Substitutions in a minibinder designed against a cyanobacterial peptide deformylase

Target, peptide deformylase from Cyanophyceae: MENENAKEQNGKTRNILRRGEPLLRQIARPVGPELDARPFQQLIDDLIATAIATNGVGIAAPQVAASERVFVVASRPNARYPQAPHMEPTAMINPVLLDRSDAEVRDWEGCLSLPNCRAQVARAEEIWVEYWDRGGRVQRSHLQGFVARIFQHELDHLNGILFVDHVDVQDCISEAAYQKLLKQQVDNLGMGRRV

Starting minibinder: SRKRQLKERLKTYLRLGLQQLKRQRKTAKTKRLFKEYAKLKAMLNSIDFDDFDFEGDPEDDVMPLYNAVERFYRELFRLLRRRR

Predicted starting complex, target first:
């Protein structure tokens, strides 16, 4: 049968800005009536396509040179994140962090805008959030674990913050070193990775 | 309903604006924007979006508030576009 993922993808991949580009440090502007317009809906489709094509689990509009308050959370198992939980790619417009747990979890993060850098970042374990979905309806959610981590990472992008801002430079490791560490963890457990 | 959905959108908009203002350095400009936020919040609270349905277009009734929120964001965006 036809590949259902290929049939559902209406977007075109976009170039991803790298660390150093000034737009990554801007505060993204709120989305208003343009939410219903074709160019904005196309941006959402392009964000989804870009995340899938790059084995990303999330992507924010500033990373594709669009300074607007929208990102996509697209957690799924892939080569970069073998243990990611599966979910439908979800656009989150004008996202707001309503509350967060005191408990934090340190875990590995990477960013498409910093392709050879991984670091452990502390994030709230649980968050309560509000956003508009792509149809303009307000959604409220309780997020936890990996998905909560993605949300916090992508929200930082909308505020001009990169994940390395949370760590010392000596704490970053290369992608190769990270993959070696991940493989050692799998070998030590004798099965799939657990985090 | 559409009226309730519009009310919720405006609440999200104002909440977002407040959070961005709280991140800014306290200046005369941010103090003025906090006062404008308070005015917009009061206007939102004073409108009964859950009244009986009228045959008129409910979006026309809220457009002045929507436009005021957009002006608030334009001024806020000027503060966000800068150097620290």
């Amino acid at each position: 049968m036809e590949n259902e993922n290929a049939k559902e993808q209406n977007g075109k991949t976009r170039n991803i800005l790298r660390r150093g580009e000034p737009l990554l440090r801007q505060i993204a502007r709120p989305v208003g009536p343009e939410l219903d317009a074709r160019p904005f809906q196309q941006l959402i489709d392009d964000l989804i396509a870009t995340a899938i094509a790059t084995n990303g689990v999330g992507i924010a509009a500033p990373q594709v040179a669009a300074s607007e308050r929208v990102f996509v959370v697209a957690s799924r198992p892939n080569a970069r994140y073998p243990q990611a939980p599966h979910m439908e790619p979800t656009a989150m417009i004008n996202p707001v962090l309503l509350d967060r747990s005191d408990a934090e979890v340190r875990d590995w993060e990477g960013c498409l805008s910093l392709p050879n850098c991984r670091a452990q970042v502390a994030r709230a374990e649980e968050i309560w959030v509000e956003y508009w979905d792509r149809g303009g309806r307000v959604q409220r959610s309780h997020l936890q674990g990996f998905v909560a981590r993605i949300f916090q990472h992508e929200l930082d992008h909308l505020n001009g913050i990169l994940f390395v801002d949370h760590v010392d430079v000596q704490d970053c490791i290369s992608e190769a070193a990270y993959q070696k560490l991940l493989k050692q963890q799998v070998d030590n457990l004798g099965m799939g990775r657990r985090v | 309903s559409r009226k309730r959905q519009l009310k919720e959108r405006l609440k999200t908009y104002l909440r977002l604006g407040l959070q961005q203002l709280k991140r800014q350095r306290k200046t005369a400009k941010t103090k003025r924007l906090f006062k404008e936020y308070a005015k917009l919040k009061a206007m939102l609270n004073s409108i009964d979006f859950d009244d009986f349905d009228f045959e008129g277009d409910p979006e026309d009734d809220v457009m002045p508030l929507y436009n005021a929120v957009e002006r608030f964001y334009r001024e806020l965006f000027r503060l966000l576009r800068r150097r620290r």

All structures and binding outcomes described here were computed, and none was measured.

(1) The Y13D, F77Y, L80M variant had a looser predicted grip on the target than the starting design, which remained the reference, meaning the best design so far. Y13, in binder helix 1, had rested against target P30 and W132 and hydrogen-bonded to the V31 backbone. In helix 3, F77 and L80 had lain against target R29 and I27, respectively. The variant could not be placed reliably. A charged aspartate beside proline and tryptophan rings was a plausible cause, but the substitutions were not separated.

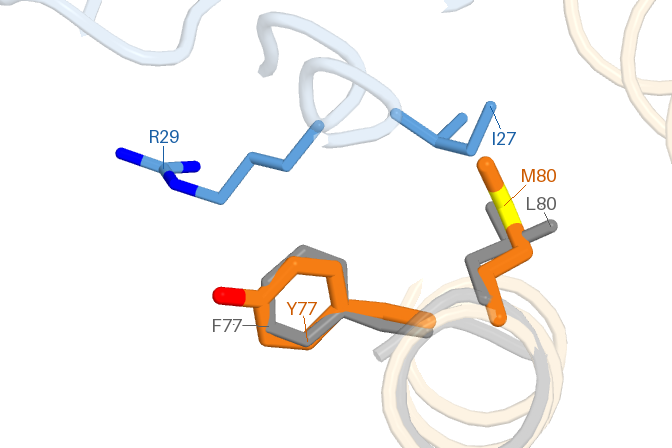
F77Y and L80M laid onto the earlier pose near target I27 and R29, with old side chains in gray, new ones in orange and target residues in blue. Throughout, dashed lines are the polar contacts of just the one model drawn; the text follows the consensus of the predictions, so the two can differ.

(2) In the T12S, R81Q variant, predicted recognition of the target was better. Serine at position 12 of helix 1 kept the threonine's hydrogen bond to target E130 and its packing against W132, and added a hydrogen bond to W132. In helix 3, R81 had made no lasting contact, whereas Q81 bonded to the target I27 backbone. Binder Q5 also gained a bond to the target G136 backbone. Either substitution could have helped, and both were carried into the new reference.

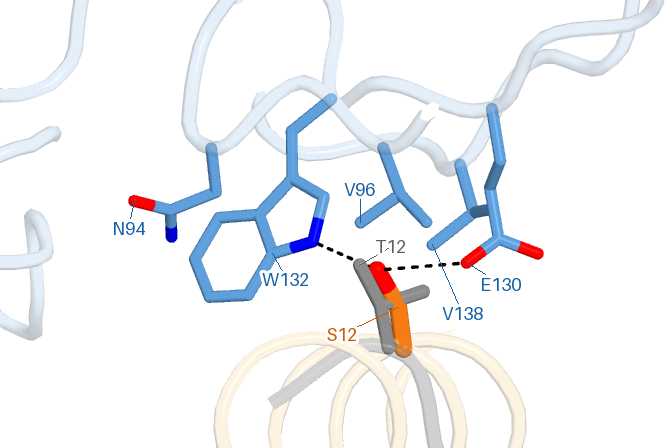
T12S among target N94, V96, E130, W132 and V138.

(3) Introduced into the reference, E70L and Q81Y impaired predicted binding and were not kept. In helix 3, E70 had only grazed target P33, and leucine made no persistent contact. Y81 retained the backbone hydrogen bond to target I27 and also packed against that residue, as did binder F77. The added packing did not account for the decline, whose cause remained unclear.

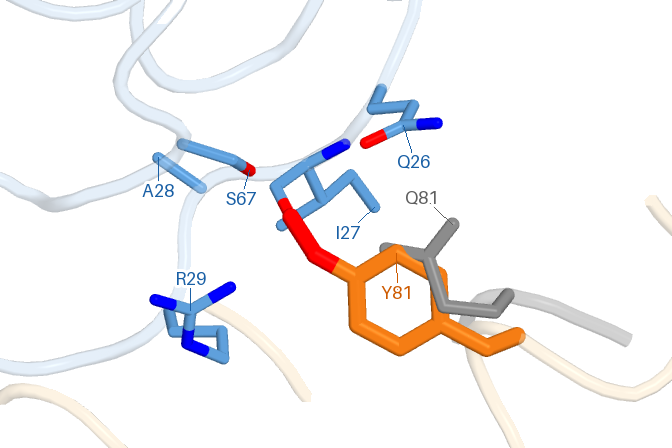
Q81Y near target Q26, I27, A28 and R29.

(4) The outcome of Y13F was no real change in predicted binding, and the reference was retained. In this background, the binder's tyrosine and phenylalanine both simply packed against target W132. The hydroxyl therefore appeared dispensable, with nonpolar contact being the useful feature of the position.

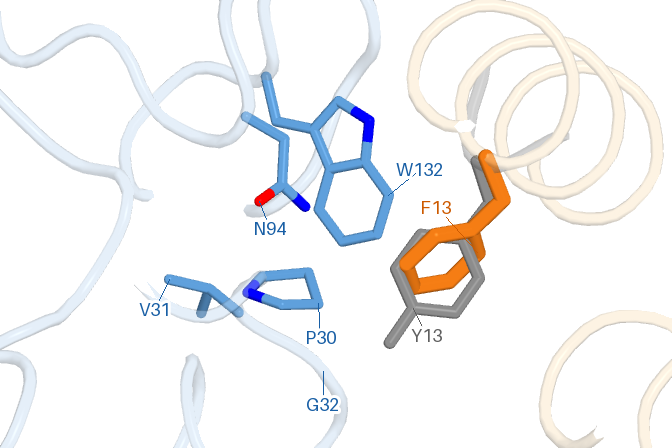
Y13F beside target P30, V31 and W132.

(5) With R9A in place, predicted binding was much weaker than for the reference, and the substitution was dropped. R9, in binder helix 1, had lain against target W132 and G136 and hydrogen-bonded to the G136 backbone. Alanine has neither the reach nor the polar end for these interactions, which probably explained why no dependable binding mode emerged.

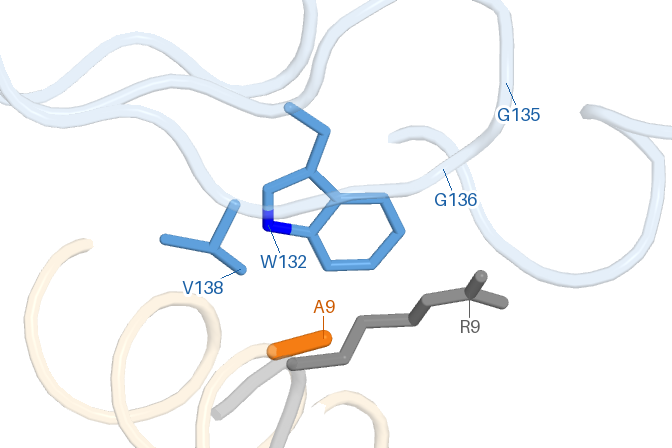
R9A laid onto the earlier pose near target W132, G135, G136 and V138.

(6) Once Q20S was in the sequence, expected affinity was lower, so the reference stood. Glutamine in binder helix 1 had hydrogen-bonded to N159, in a target helix, whereas serine made no stable contact. Binder L16 also lost target P30, while binder F77 gained A28. Serine, although polar, was presumably too short to span the gap to N159.

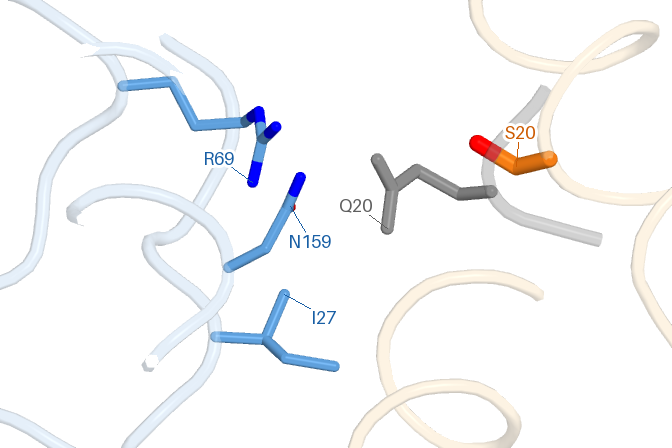
Q20S with target I27, R69 and N159.

(7) The R15F variant's modelled hold on the target was far looser, and it was discarded. R15, in binder helix 1, had packed against target V96 and formed a salt bridge with E130, despite the like charge of nearby R140. The variant had no reliable placement. The salt bridge seemed to outweigh any repulsion, and a rigid, uncharged ring was probably a poor partner for the target's carboxylate.

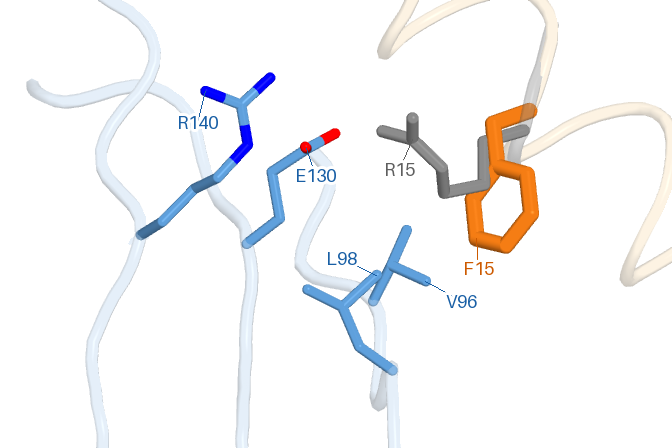
R15F near target V96, L98, E130 and R140.

(8) In the L16K, F77Y variant, predicted recognition was much poorer, and neither substitution was kept. L16, in binder helix 1, had nestled against target P30, N94 and V96, and binder F77 against R29. No convincing complex was obtained. Placing a lysine charge in the largely nonpolar surroundings of L16 was the likelier cause, although it was not tested alone.

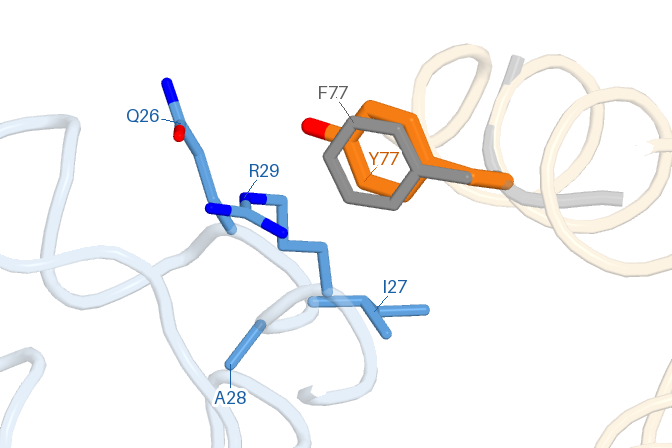
F77Y laid onto the earlier pose beside target Q26, I27, A28 and R29.

(9) Swapped into the reference, R9S, L16M and Y73I severely impaired predicted binding and were rejected. They replaced the binder's contacts with target W132 and G136 (R9), with P30, N94 and V96 (L16), and with P30 (Y73, helix 3), and the variant's position on the target became uncertain. Given the R9A result, shortening residue 9 could have sufficed, so little could be concluded about the other substitutions.

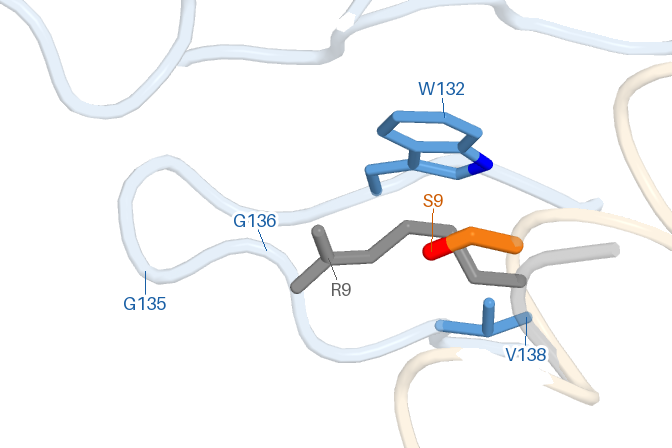
R9S laid onto the earlier pose near target W132, G135, G136 and V138.

(10) E8Y resulted in a large loss of computed binding, and the reference was unchanged. E8, in binder helix 1, had packed against V138 and formed a salt bridge with R140, both in a target strand. The variant could not be positioned with confidence. Tyrosine removed the charge pairing and may also have left target R140 less shielded from binder R15.

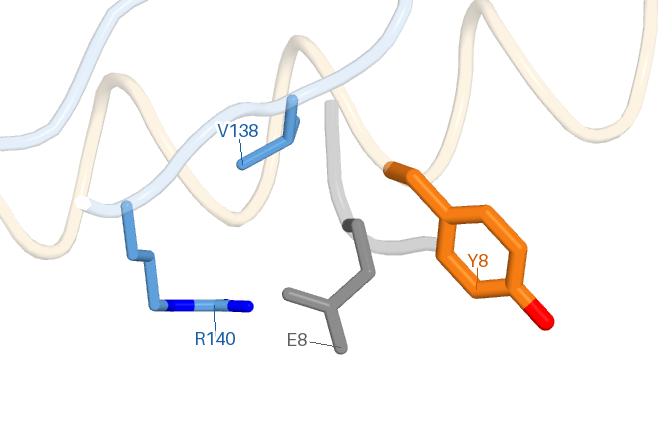
E8Y beside target V138 and R140.

(11) With Y73W in place, predicted binding was much stronger, and this variant became the reference. Both aromatic residues packed from binder helix 3 onto P30, in a target loop. Proline stacks well against aromatic faces, and the broader indole probably covered it more fully. Binder R15 gained contact with target L98. The improvement came despite the loss of binder L16's contact with P30, binder R23's contact with N159 and binder Q81's hydrogen bond to the I27 backbone.

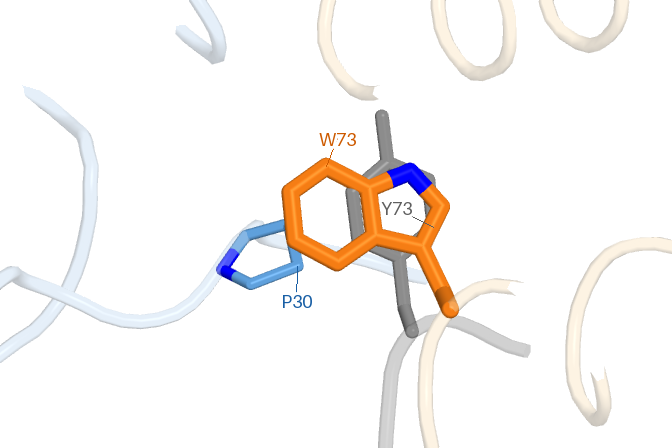
Y73W against target P30.

(12) After Y66W was introduced, expected affinity was essentially unchanged, and the substitution was not adopted. Y66, in binder helix 3, had only brushed target P33, and tryptophan formed no lasting contact, although binder R23 regained target N159. Unlike position 73, this site appeared too peripheral to profit from a larger ring.

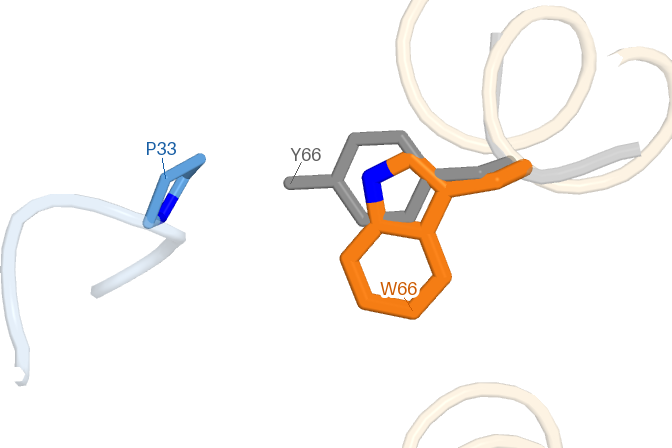
Y66W near target P33.

(13) The Y13L, Q24V, T27S variant had a tighter predicted grip and became the reference. Leucine packed against target W132 as tyrosine had, indicating that binder position 13 did not need an aromatic ring. Binder residues 24 and 27, in a loop, made no sustained target contact before or after. Binder R23 gained contact with target N159, and binder F77 lost contact with P30. These shifts did not clearly explain the gain, which could not be assigned to any one substitution.

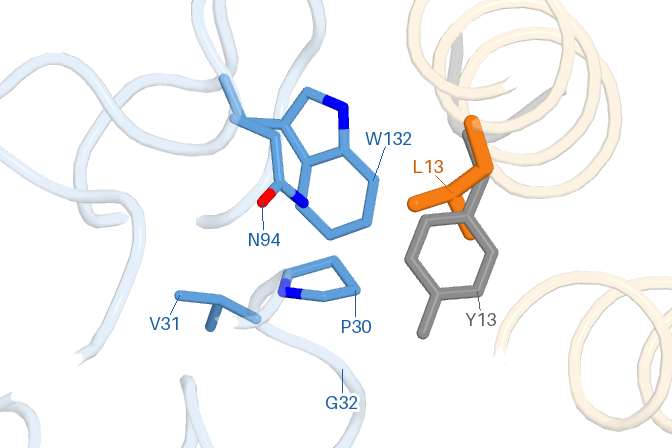
Y13L among target P30, V31, N94 and W132.

(14) In the R9L variant, modelled recognition of the target was far poorer, and arginine was retained. As with alanine, no trustworthy binding mode was found. Leucine offered nonpolar bulk for target W132, but its shorter, branched side chain could not hydrogen-bond to the G136 backbone. Hydrophobicity alone thus seemed insufficient at binder position 9.

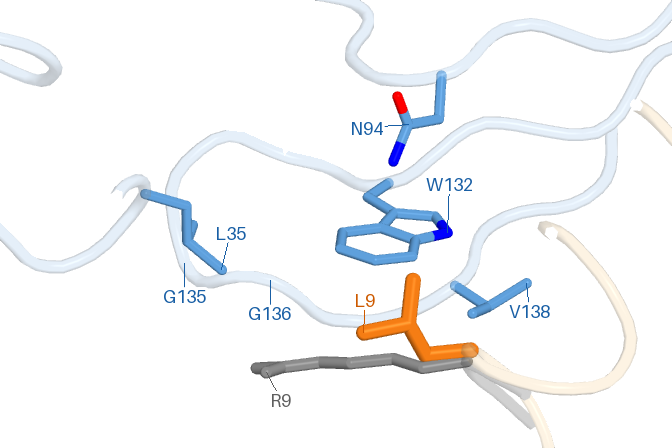
R9L laid onto the earlier pose near target L35, W132, G136 and V138.

(15) Added to the reference, Q20S and L80I greatly impaired predicted binding and were set aside. Serine again lost the hydrogen bond to target N159, and binder R23 lost its contact there too. Isoleucine still packed against target I27, and binder R84 gained a bond to the target R25 backbone. Disengagement from N159 agreed with the result for Q20S alone, but the larger decline might have reflected L80I or the changed background.

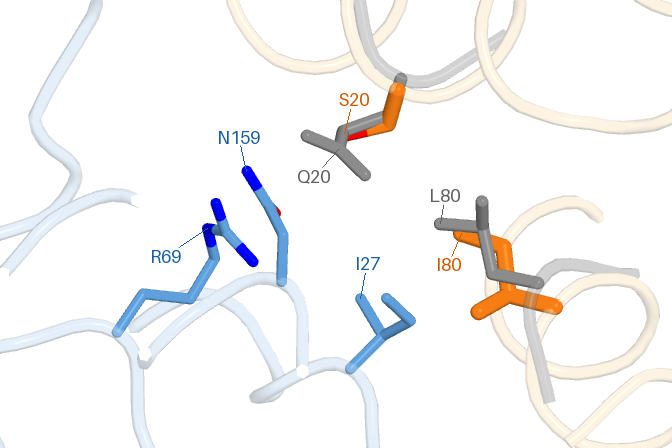
Q20S and L80I with target I27, R69 and N159.

(16) The outcome of L16F with Q19R was a large loss of predicted binding, and the reference stood. F16 kept the leucine's contacts with target R69 and V96 but lost N94. R19, in helix 1, preserved the glutamine's hydrogen bond to the target L97 backbone and added packing against V96 and L98. Elsewhere, binder R9 gained a salt bridge with target D36, and binder Y66 and Q81 reached P33 and I27, respectively. However, binder Q20 and R23 both left target N159, and L80 left I27. The bulkier pair may have shifted the binder, with neither substitution identifiable as the cause.

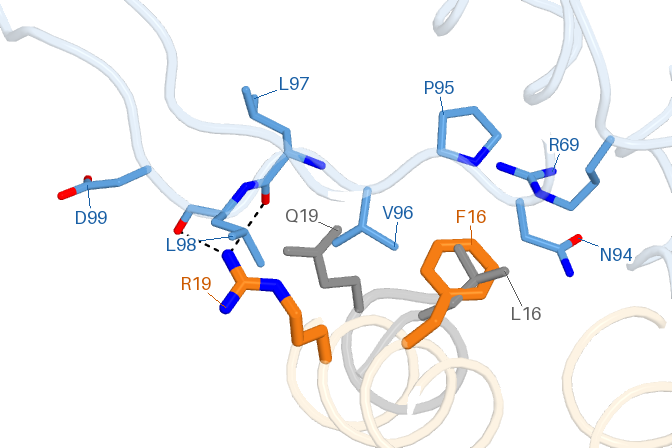
L16F and Q19R near target R69, N94, V96, L97 and L98.

(17) With R9Q and F77A in place, computed binding was weaker than for the reference, which was kept. Glutamine retained the packing against target W132 and the hydrogen bond to the G136 backbone, though not the packing against G136. A long polar side chain therefore seemed able to replace arginine in part. A77 touched only target I27, where phenylalanine had also covered A28 and R29, and binder Y66 gained P33. Lost packing at either substituted position could have caused the decline.

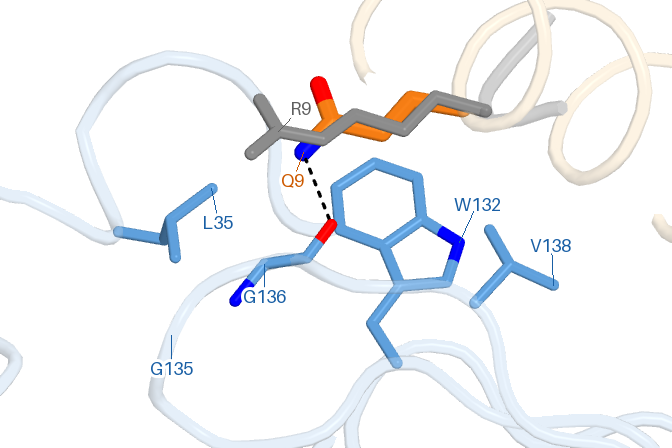
R9Q near target L35, W132, G136 and V138.

(18) Once F77Y alone was in the sequence, expected affinity was about the same, and the reference was retained. Tyrosine kept the packing against target I27, A28 and R29 and added a hydrogen bond to the I27 backbone, perhaps offset by the cost of taking its hydroxyl out of water. This tolerance suggested that the accompanying substitutions drove the losses in variants 1 and 8, although those had different backgrounds.

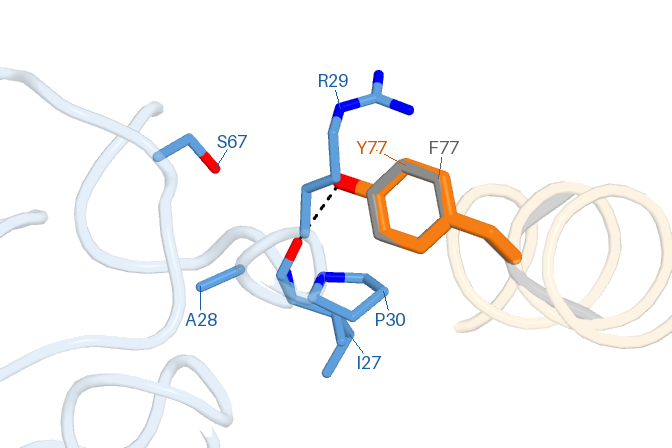
F77Y beside target I27, A28, R29 and P30.

The best design overall was variant 13, which carried T12S, Y13L, Q24V, T27S, Y73W and R81Q. It had a confidently modelled interface and was predicted to bind far better than the starting design.

Final minibinder: SRKRQLKERLKSLLRLGLQQLKRVRKSAKTKRLFKEYAKLKAMLNSIDFDDFDFEGDPEDDVMPLYNAVERFWRELFRLLQRRR

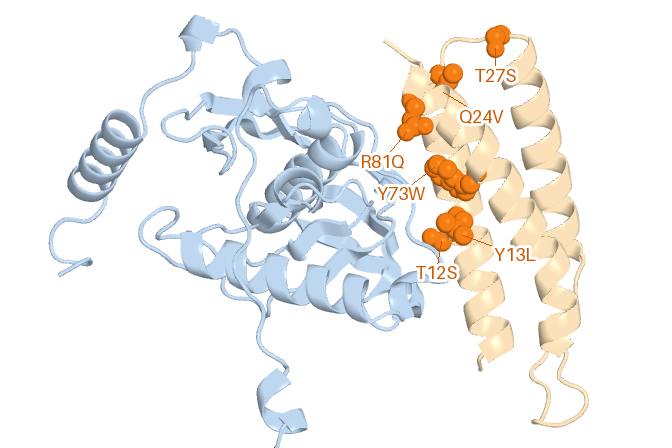
The final complex, with the target in pale blue, the binder in pale orange and side chains that differ from the start as orange spheres.

The predictions favored a binder whose helix 1 matched the target's strands in both charge and shape. This meant an acidic residue at binder position 8 for target R140, arginine at 15 for E130, and a long hydrogen-bond donor at 9, preferably arginine, for W132 and the G136 backbone. Serine at 12 bonded to E130 and W132, while a nonpolar residue at 13 packed against W132. Leucine at 16 fitted against R69, N94 and V96, and glutamines at 19 and 20 reached the L97 backbone and N159. In helix 3, the predictions favored tryptophan at 73 over target P30, the clearest gain from a single substitution, with phenylalanine or tyrosine at 77 and leucine at 80 along the I27–R29 loop.

They disfavored aromatic replacements for the salt-bridging residues 8 and 15, short or purely nonpolar side chains at 9, and shortening of residue 20. Charge at 13, replacement of L16 and truncation of F77 also accompanied predicted losses, but only in combination with other substitutions. Extra bulk at the peripheral position 66 brought no predicted benefit.